Side-chain changes in a minibinder for shikimate kinase

The target was shikimate kinase from Rhodobacterales: MAFRASSRHSGQNFPRPATDCRSARGKQEKRAKGMDRLKKTVALVGMMGAGKTAVGTAVARLLGVPFRDSDEEIVQAAQRSIAEIFERDGEPFFRARETEVLGRLLRGTPCILSTGGGAFLADQNRALIGEAGVSVWLRADLDLLWQRVRHKTTRPLLRTANPRETLRNLYDARVPLYAKADLAVDAAPELSIDDMAHRVIAALATRPDVLERTDA

The starting binder was: MKFRRLLSAEEFERAFRLYREKMEEAEELAAEGGDEEARKAQYFAFFFFEYMFDNEEIRELLA

Predicted structure:
Amino acid sequence: MAFRASSRHSGQNFPRPATDCRSARGKQEKRAKGMDRLKKTVALVGMMGAGKTAVGTAVARLLGVPFRDSDEEIVQAAQRSIAEIFERDGEPFFRARETEVLGRLLRGTPCILSTGGGAFLADQNRALIGEAGVSVWLRADLDLLWQRVRHKTTRPLLRTANPRETLRNLYDARVPLYAKADLAVDAAPELSIDDMAHRVIAALATRPDVLERTDA
Amino acid sequence: MKFRRLLSAEEFERAFRLYREKMEEAEELAAEGGDEEARKAQYFAFFFFEYMFDNEEIRELLA
Repeated sequence: MAFRASSRHSGQNFPRPATDCRSARGKQEKRAKGMDRLKKTVALVGMMGAGKTAVGTAVARLLGVPFRDSDEEIVQAAQRSIAEIFERDGEPFFRARETEVLGRLLRGTPCILSTGGGAFLADQNRALIGEAGVSVWLRADLDLLWQRVRHKTTRPLLRTANPRETLRNLYDARVPLYAKADLAVDAAPELSIDDMAHRVIAALATRPDVLERTDA
Repeated sequence: MKFRRLLSAEEFERAFRLYREKMEEAEELAAEGGDEEARKAQYFAFFFFEYMFDNEEIRELLA
């Protein structure tokens, strides 16, 4: 039996007749029929342009859980922008707050978490995520990332002398660390946001400690 | 749905300044032979770059 109170939603779990009064469900319901249950927070990591926010919000919608952004949680707690925190209190203070926020989010109600660019860089933060949650790398090769960003008016990239080289330098610096994620999902030009979200959910389903599938 | 709060123009320029200052620090450290220190400084500069980029990506999603 499934409740249909949906504000966020997935399309998996087909309705089917009950075997012993095991019934197929109609389309929908919240959550829907047979909503999968997220048991641990999922931290999305990946390069700028990989789709962490768009894919993350789609996954959160499909699983019926909150979407959160670790940098925003820091801003909310401090009531200051990240740059203001850095200027007033320094980088060590910011990094300590970042780890603290991750710990709280990982202990709370399971959610989909978009991590800021620096959150996954620290060994301590990766360990917290691997123990109490799960990390998923949205993996995109450099050429795909470039095609996605080259025609956008992303102000920081366009203000550099060589935007493609800037992206390559960032890629080389970050990808070895993102590769330490627990799971990886490959982006490709033909995949929509919803396609990627379903692939993330499929990867999560390989971890029963993370995602409990609700079959009929 | 809850997205990150968008940066004001002033906040964005402050982040860009911090990125540039940290990149200059990395160049100075590399020139002095401090390659590991230069790499660490570059790592932190990229944080602000990515933060600004993510802000613009969210702005596009909300548009």

All structures here were predicted, and every outcome was computed from their interfaces rather than measured.

The first trial changed the binder by Phe49Asp, which was predicted to weaken binding greatly. On the binder's second helix, Phe49 had nestled among the target's Met48, Pro156, Leu157, Thr166 and Leu170. The variant could not be placed reliably, probably because a short, charged side chain suited this greasy patch poorly. The starting sequence remained the working design.

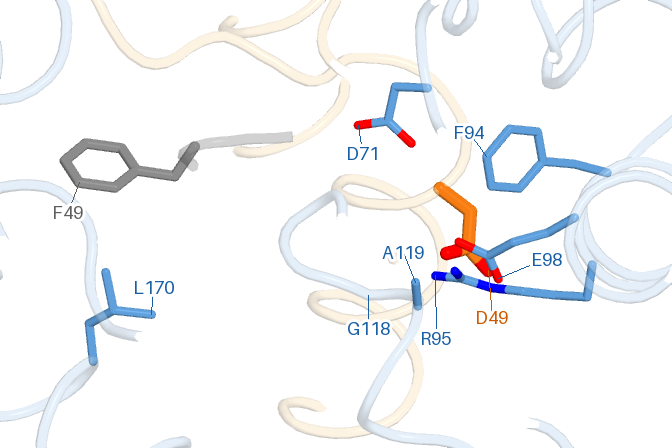
Phe49Asp overlaid on the earlier pose, with the old side chain gray, the new one orange and target residues, including Phe94 and Leu170, blue. Each close-up shows one of several predicted models, with close polar atoms joined by dashes; a bond that most other predictions lack is treated as absent in the text.

Leu18Tyr/Phe46Glu scored far below the working design. Leu18, on the first helix, had touched the target's Ala83 and Glu87, while Phe46 had lain against its Asn169, Leu170 and Ala173. No dependable pose emerged, and either the added bulk or the new charge could have been responsible.

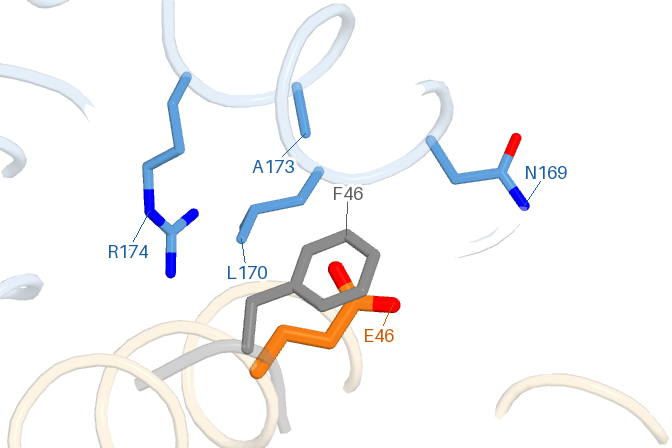
Phe46Glu overlaid on the earlier pose, near target Asn169, Leu170 and Ala173.

Phe3Asp/Tyr51Asn was predicted to destabilize the complex severely. Phe3, in the binder's opening loop, had covered target Thr53 and Thr57, and Tyr51 had met target Asp71 and Ile82. Trading both rings for small polar groups presumably cost contact surface, though the variant's placement was uncertain.

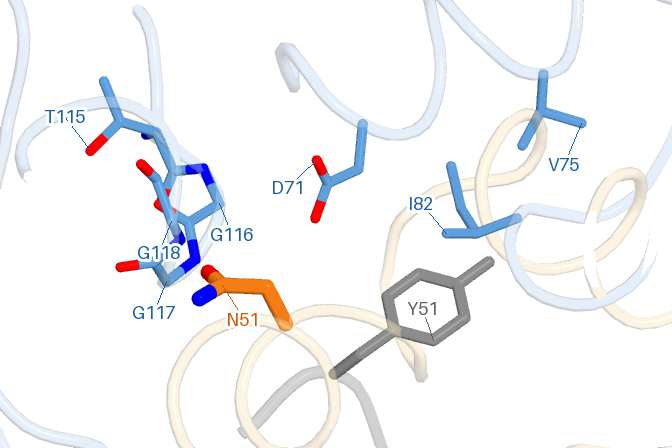
Tyr51Asn overlaid on the earlier pose, near target Asp71 and Ile82.

With Leu18Glu/Glu60Ala, predicted binding weakened sharply, and the binder found no convincing position. One change put a negative charge where leucine had touched target Glu87, and the other removed a salt bridge to target Lys152. Both could have hurt.

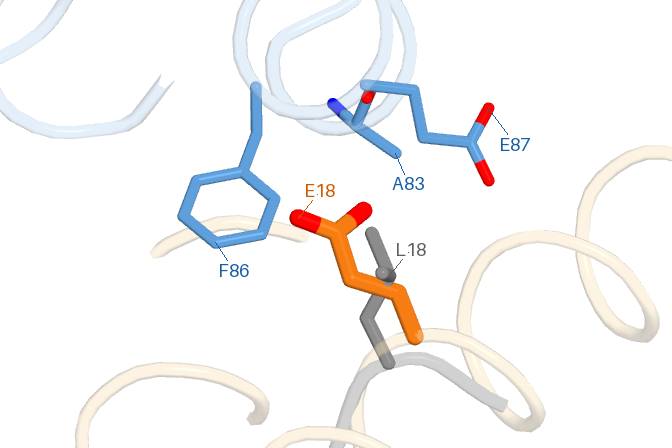
Leu18Glu overlaid on the earlier pose, near target Ala83, Phe86 and Glu87.

Glu56Arg scored below the working design. Glu56 had rested against target Arg155, whereas arginine found no lasting partner, plausibly because the two positive charges repelled. The binder's Met1 and Tyr51 also lost their respective contacts with target Thr57 and Asp71.

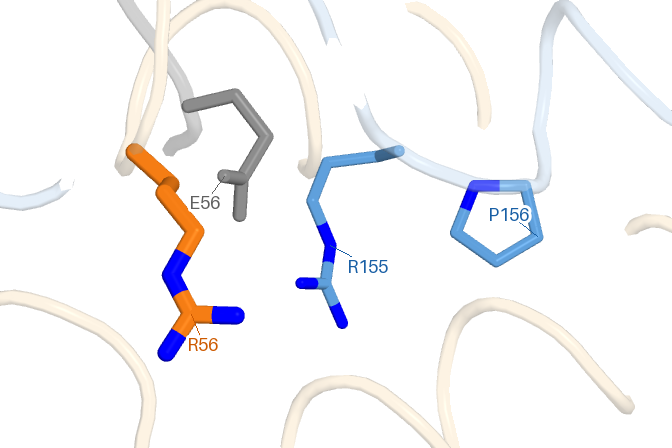
Glu56Arg with target Arg155 and Pro156.

Asp54Glu was predicted to strengthen binding and entered the working design. From the second helix, aspartate had only grazed target Met48 and Lys52. Glutamate, one carbon longer, formed a salt bridge with Lys52. The extra reach apparently outweighed a close approach to the target's negatively charged Asp71.

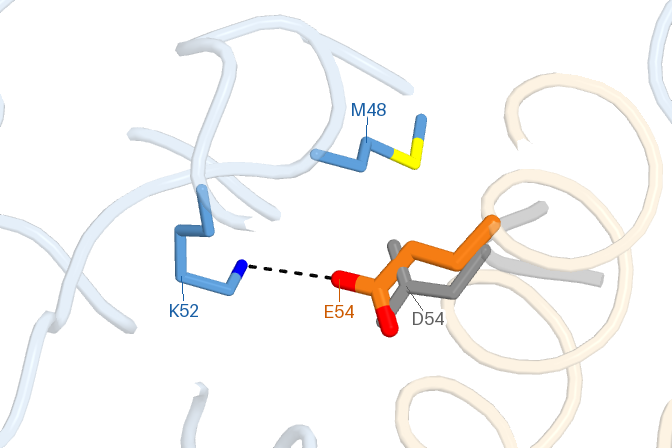
Asp54Glu with target Met48 and Lys52.

The next trial, Glu54Asp/Glu56Ala, scored far below this new working design. The bridge to target Lys52 disappeared, and alanine gave up Glu56's contact with target Thr154. The binder also shifted, losing contacts along its opening loop. Since the drop exceeded the earlier gain at position 54, removing Glu56 probably contributed.

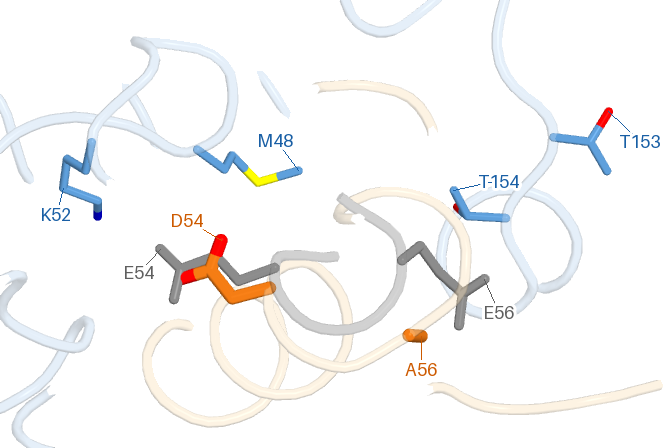
Glu54Asp/Glu56Ala with target Met48, Lys52 and Thr154.

Glu50Tyr was predicted to destabilize the complex greatly. Midway along the second helix, Glu50 had formed a salt bridge with target Arg174 and touched Met48 and Leu170. A bulky, neutral ring could not preserve that charge pair, which may explain why no reliable pose was found.

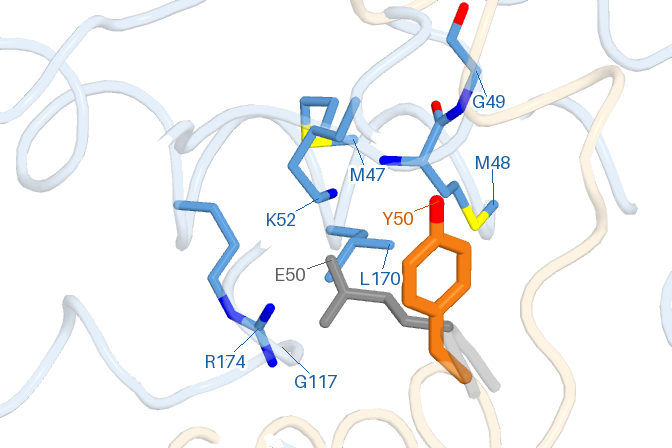
Glu50Tyr overlaid on the earlier pose, near target Met48, Leu170 and Arg174.

Phe48Leu left predicted binding about the same and was not kept. The ring had spanned target Ile82, Ala83 and Phe86, while leucine reached only Phe86. The binder shifted and made other contacts, including one between its Phe49 and target Pro156, which may have compensated.

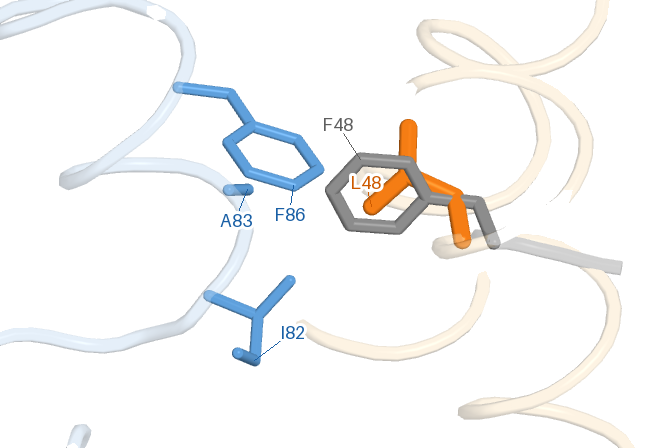
Phe48Leu with target Ile82, Ala83 and Phe86.

Tyr43Asn/Phe53Glu was predicted to stabilize the complex, and both changes were carried forward. Tyr43 had leaned on target Ala173, whereas asparagine hydrogen-bonded to target Arg174. Phe53 had touched the target's Met48, Gly49, Val149 and Lys152. Glutamate kept Met48, reached Pro156, formed a salt bridge with Arg155 and hydrogen-bonded to the backbone of Leu157. Both new side chains thus found polar partners on the target, a plausible source of the gain, but neither was tested alone.

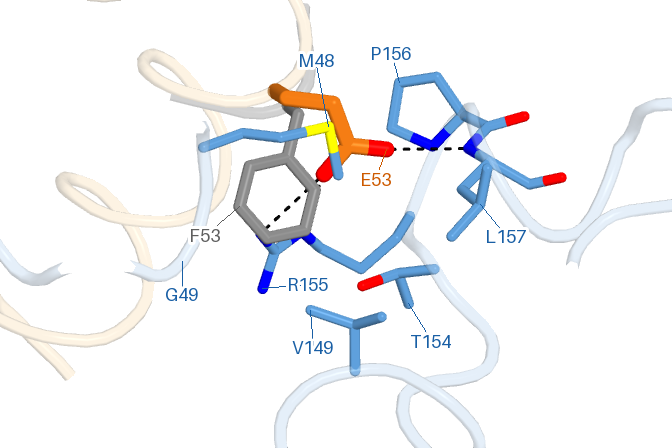
Phe53Glu with target Met48, Arg155, Pro156 and Leu157.

Leu61Met scored level with the working design, so leucine stayed. Near the binder's end, both side chains lay against target Thr53 and Ala54, suggesting that either hydrophobic residue could cover this spot.

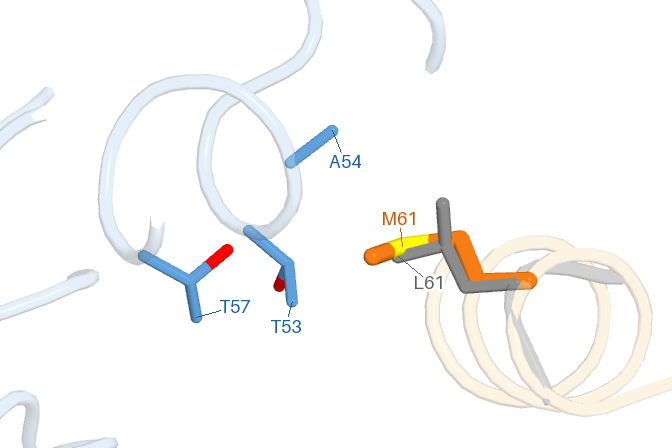
Leu61Met with target Thr53, Ala54 and Thr57.

Glu13Trp made little difference to predicted binding and was set aside. Glu13, on the first helix, had formed a salt bridge with target Arg159, and tryptophan made no consistent contact. The binder's Phe16 also lost touch with Arg159, so that arginine seemed a dispensable partner.

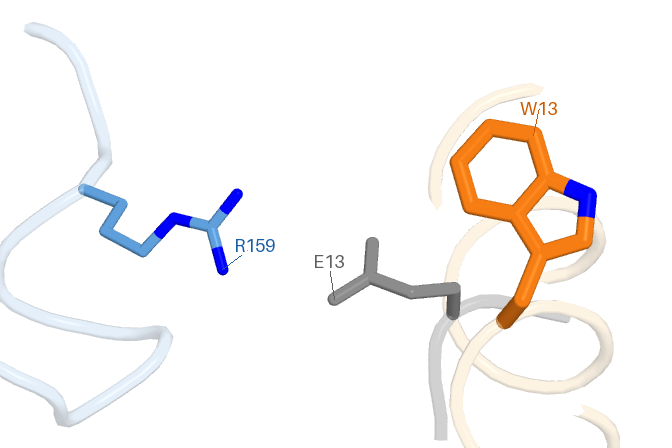
Glu13Trp with target Arg159.

Phe44Leu scored above the working design and was adopted. Both side chains reached from the second helix to target Phe86 and Glu91, while the binder's Phe48 lost its contact with target Ala83. These contacts did not explain the gain.

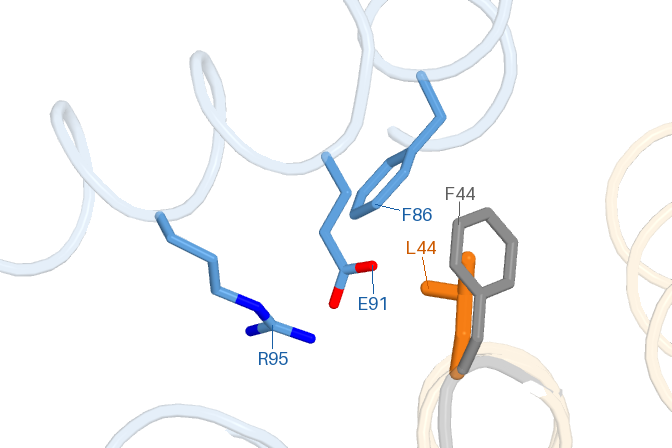
Phe44Leu with target Phe86, Glu91 and Arg95.

Ala15Asn/Phe49Leu was predicted to strengthen binding, and the pair joined the working design. Position 15 only brushed target Ala83 before and after. Leu49 retained target Met48, Pro156 and Leu157 but let go of Thr166 and Leu170, and the binder's Leu18 and Lys22 gained contact with target Phe86. Unlike the earlier aspartate, leucine preserved the hydrophobic character that position 49 appeared to need, although the gain could not be assigned to either change.

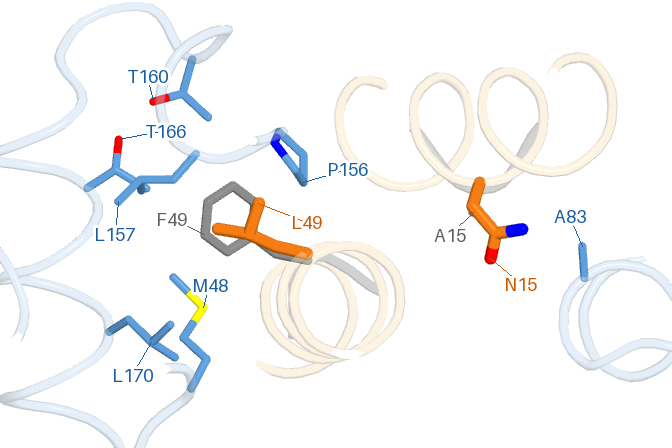
Ala15Asn/Phe49Leu with target Met48, Ala83, Pro156 and Leu157.

Glu13Arg/Glu56Ile scored far below the working design. Arg13 lost the bridge to target Arg159, Ile56 touched target Pro156 instead of Arg155, and the binder's Arg4 lost its bridge to target Asp71. Tryptophan had been tolerated at position 13, so losing that position's bridge was unlikely to be the whole cause. Added positive charge, the removal of Glu56, or both may have suited this arginine-bearing stretch poorly.

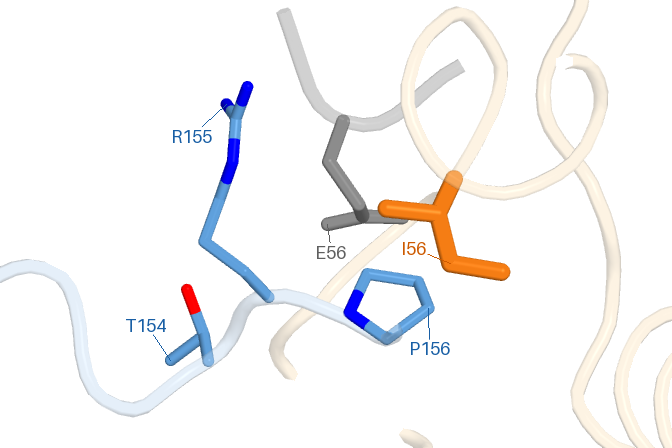
Glu56Ile with target Thr154, Arg155 and Pro156.

With Phe16Trp, the predicted stability of the complex was essentially unchanged, and phenylalanine stayed. Both rings rested on target Pro156 and Arg159, so the larger one gained no new partner, and contacts won and lost elsewhere may have balanced out.

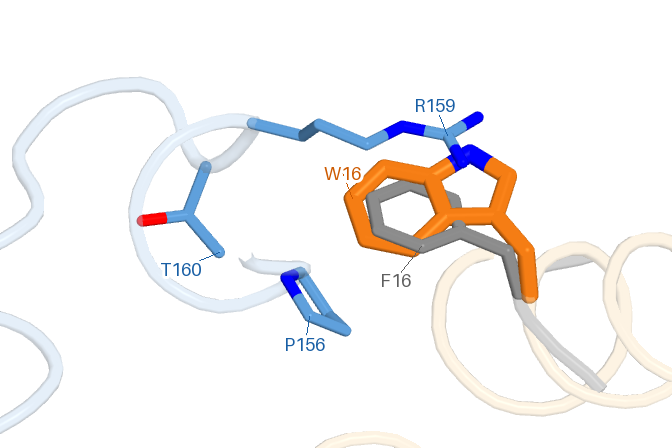
Phe16Trp with target Pro156, Arg159 and Thr160.

The best design overall carried Ala15Asn/Tyr43Asn/Phe44Leu/Phe49Leu/Phe53Glu/Asp54Glu and scored far above the start, with a confidently predicted interface. Its sequence was: MKFRRLLSAEEFERNFRLYREKMEEAEELAAEGGDEEARKAQNLAFFFLEYMEENEEIRELLA

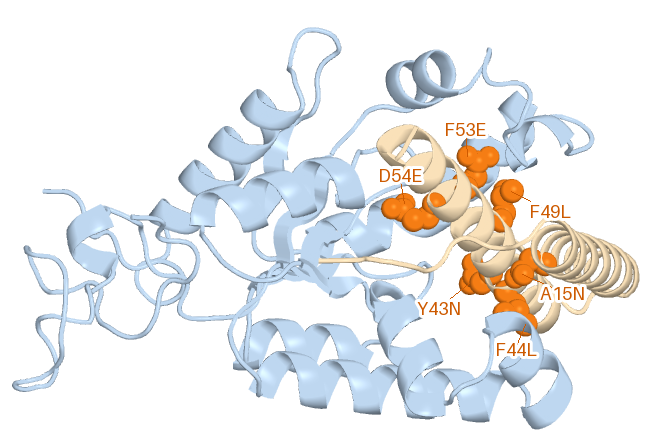
The final complex, with the target pale blue, the binder pale orange and side chains that differ from the start as orange spheres.

The predictions favored a binder whose second helix combined hydrophobic side chains with well-placed acids. Position 49 appeared to need a nonpolar residue against target Met48, Pro156 and Leu157, and leucine sufficed. Beside target Phe86, leucine was preferred at position 44 and tolerated at 48. Glutamate was favored at 50, facing target Arg174, and at 54, although its partner there had changed from target Lys52 to Thr53 by the final design. The binder's Asn43 and Glu53 were favored as a pair, engaging target Arg174 and Arg155.

The predictions argued against aspartate at 49, tyrosine at 50 and replacing Glu56, since every variant lacking it scored lower. They also supported keeping the binder's Phe3, Leu18, Phe46, Tyr51 and Glu60, though that evidence came only from paired changes. Larger rings at positions 13 and 16, or methionine at 61, offered no predicted benefit.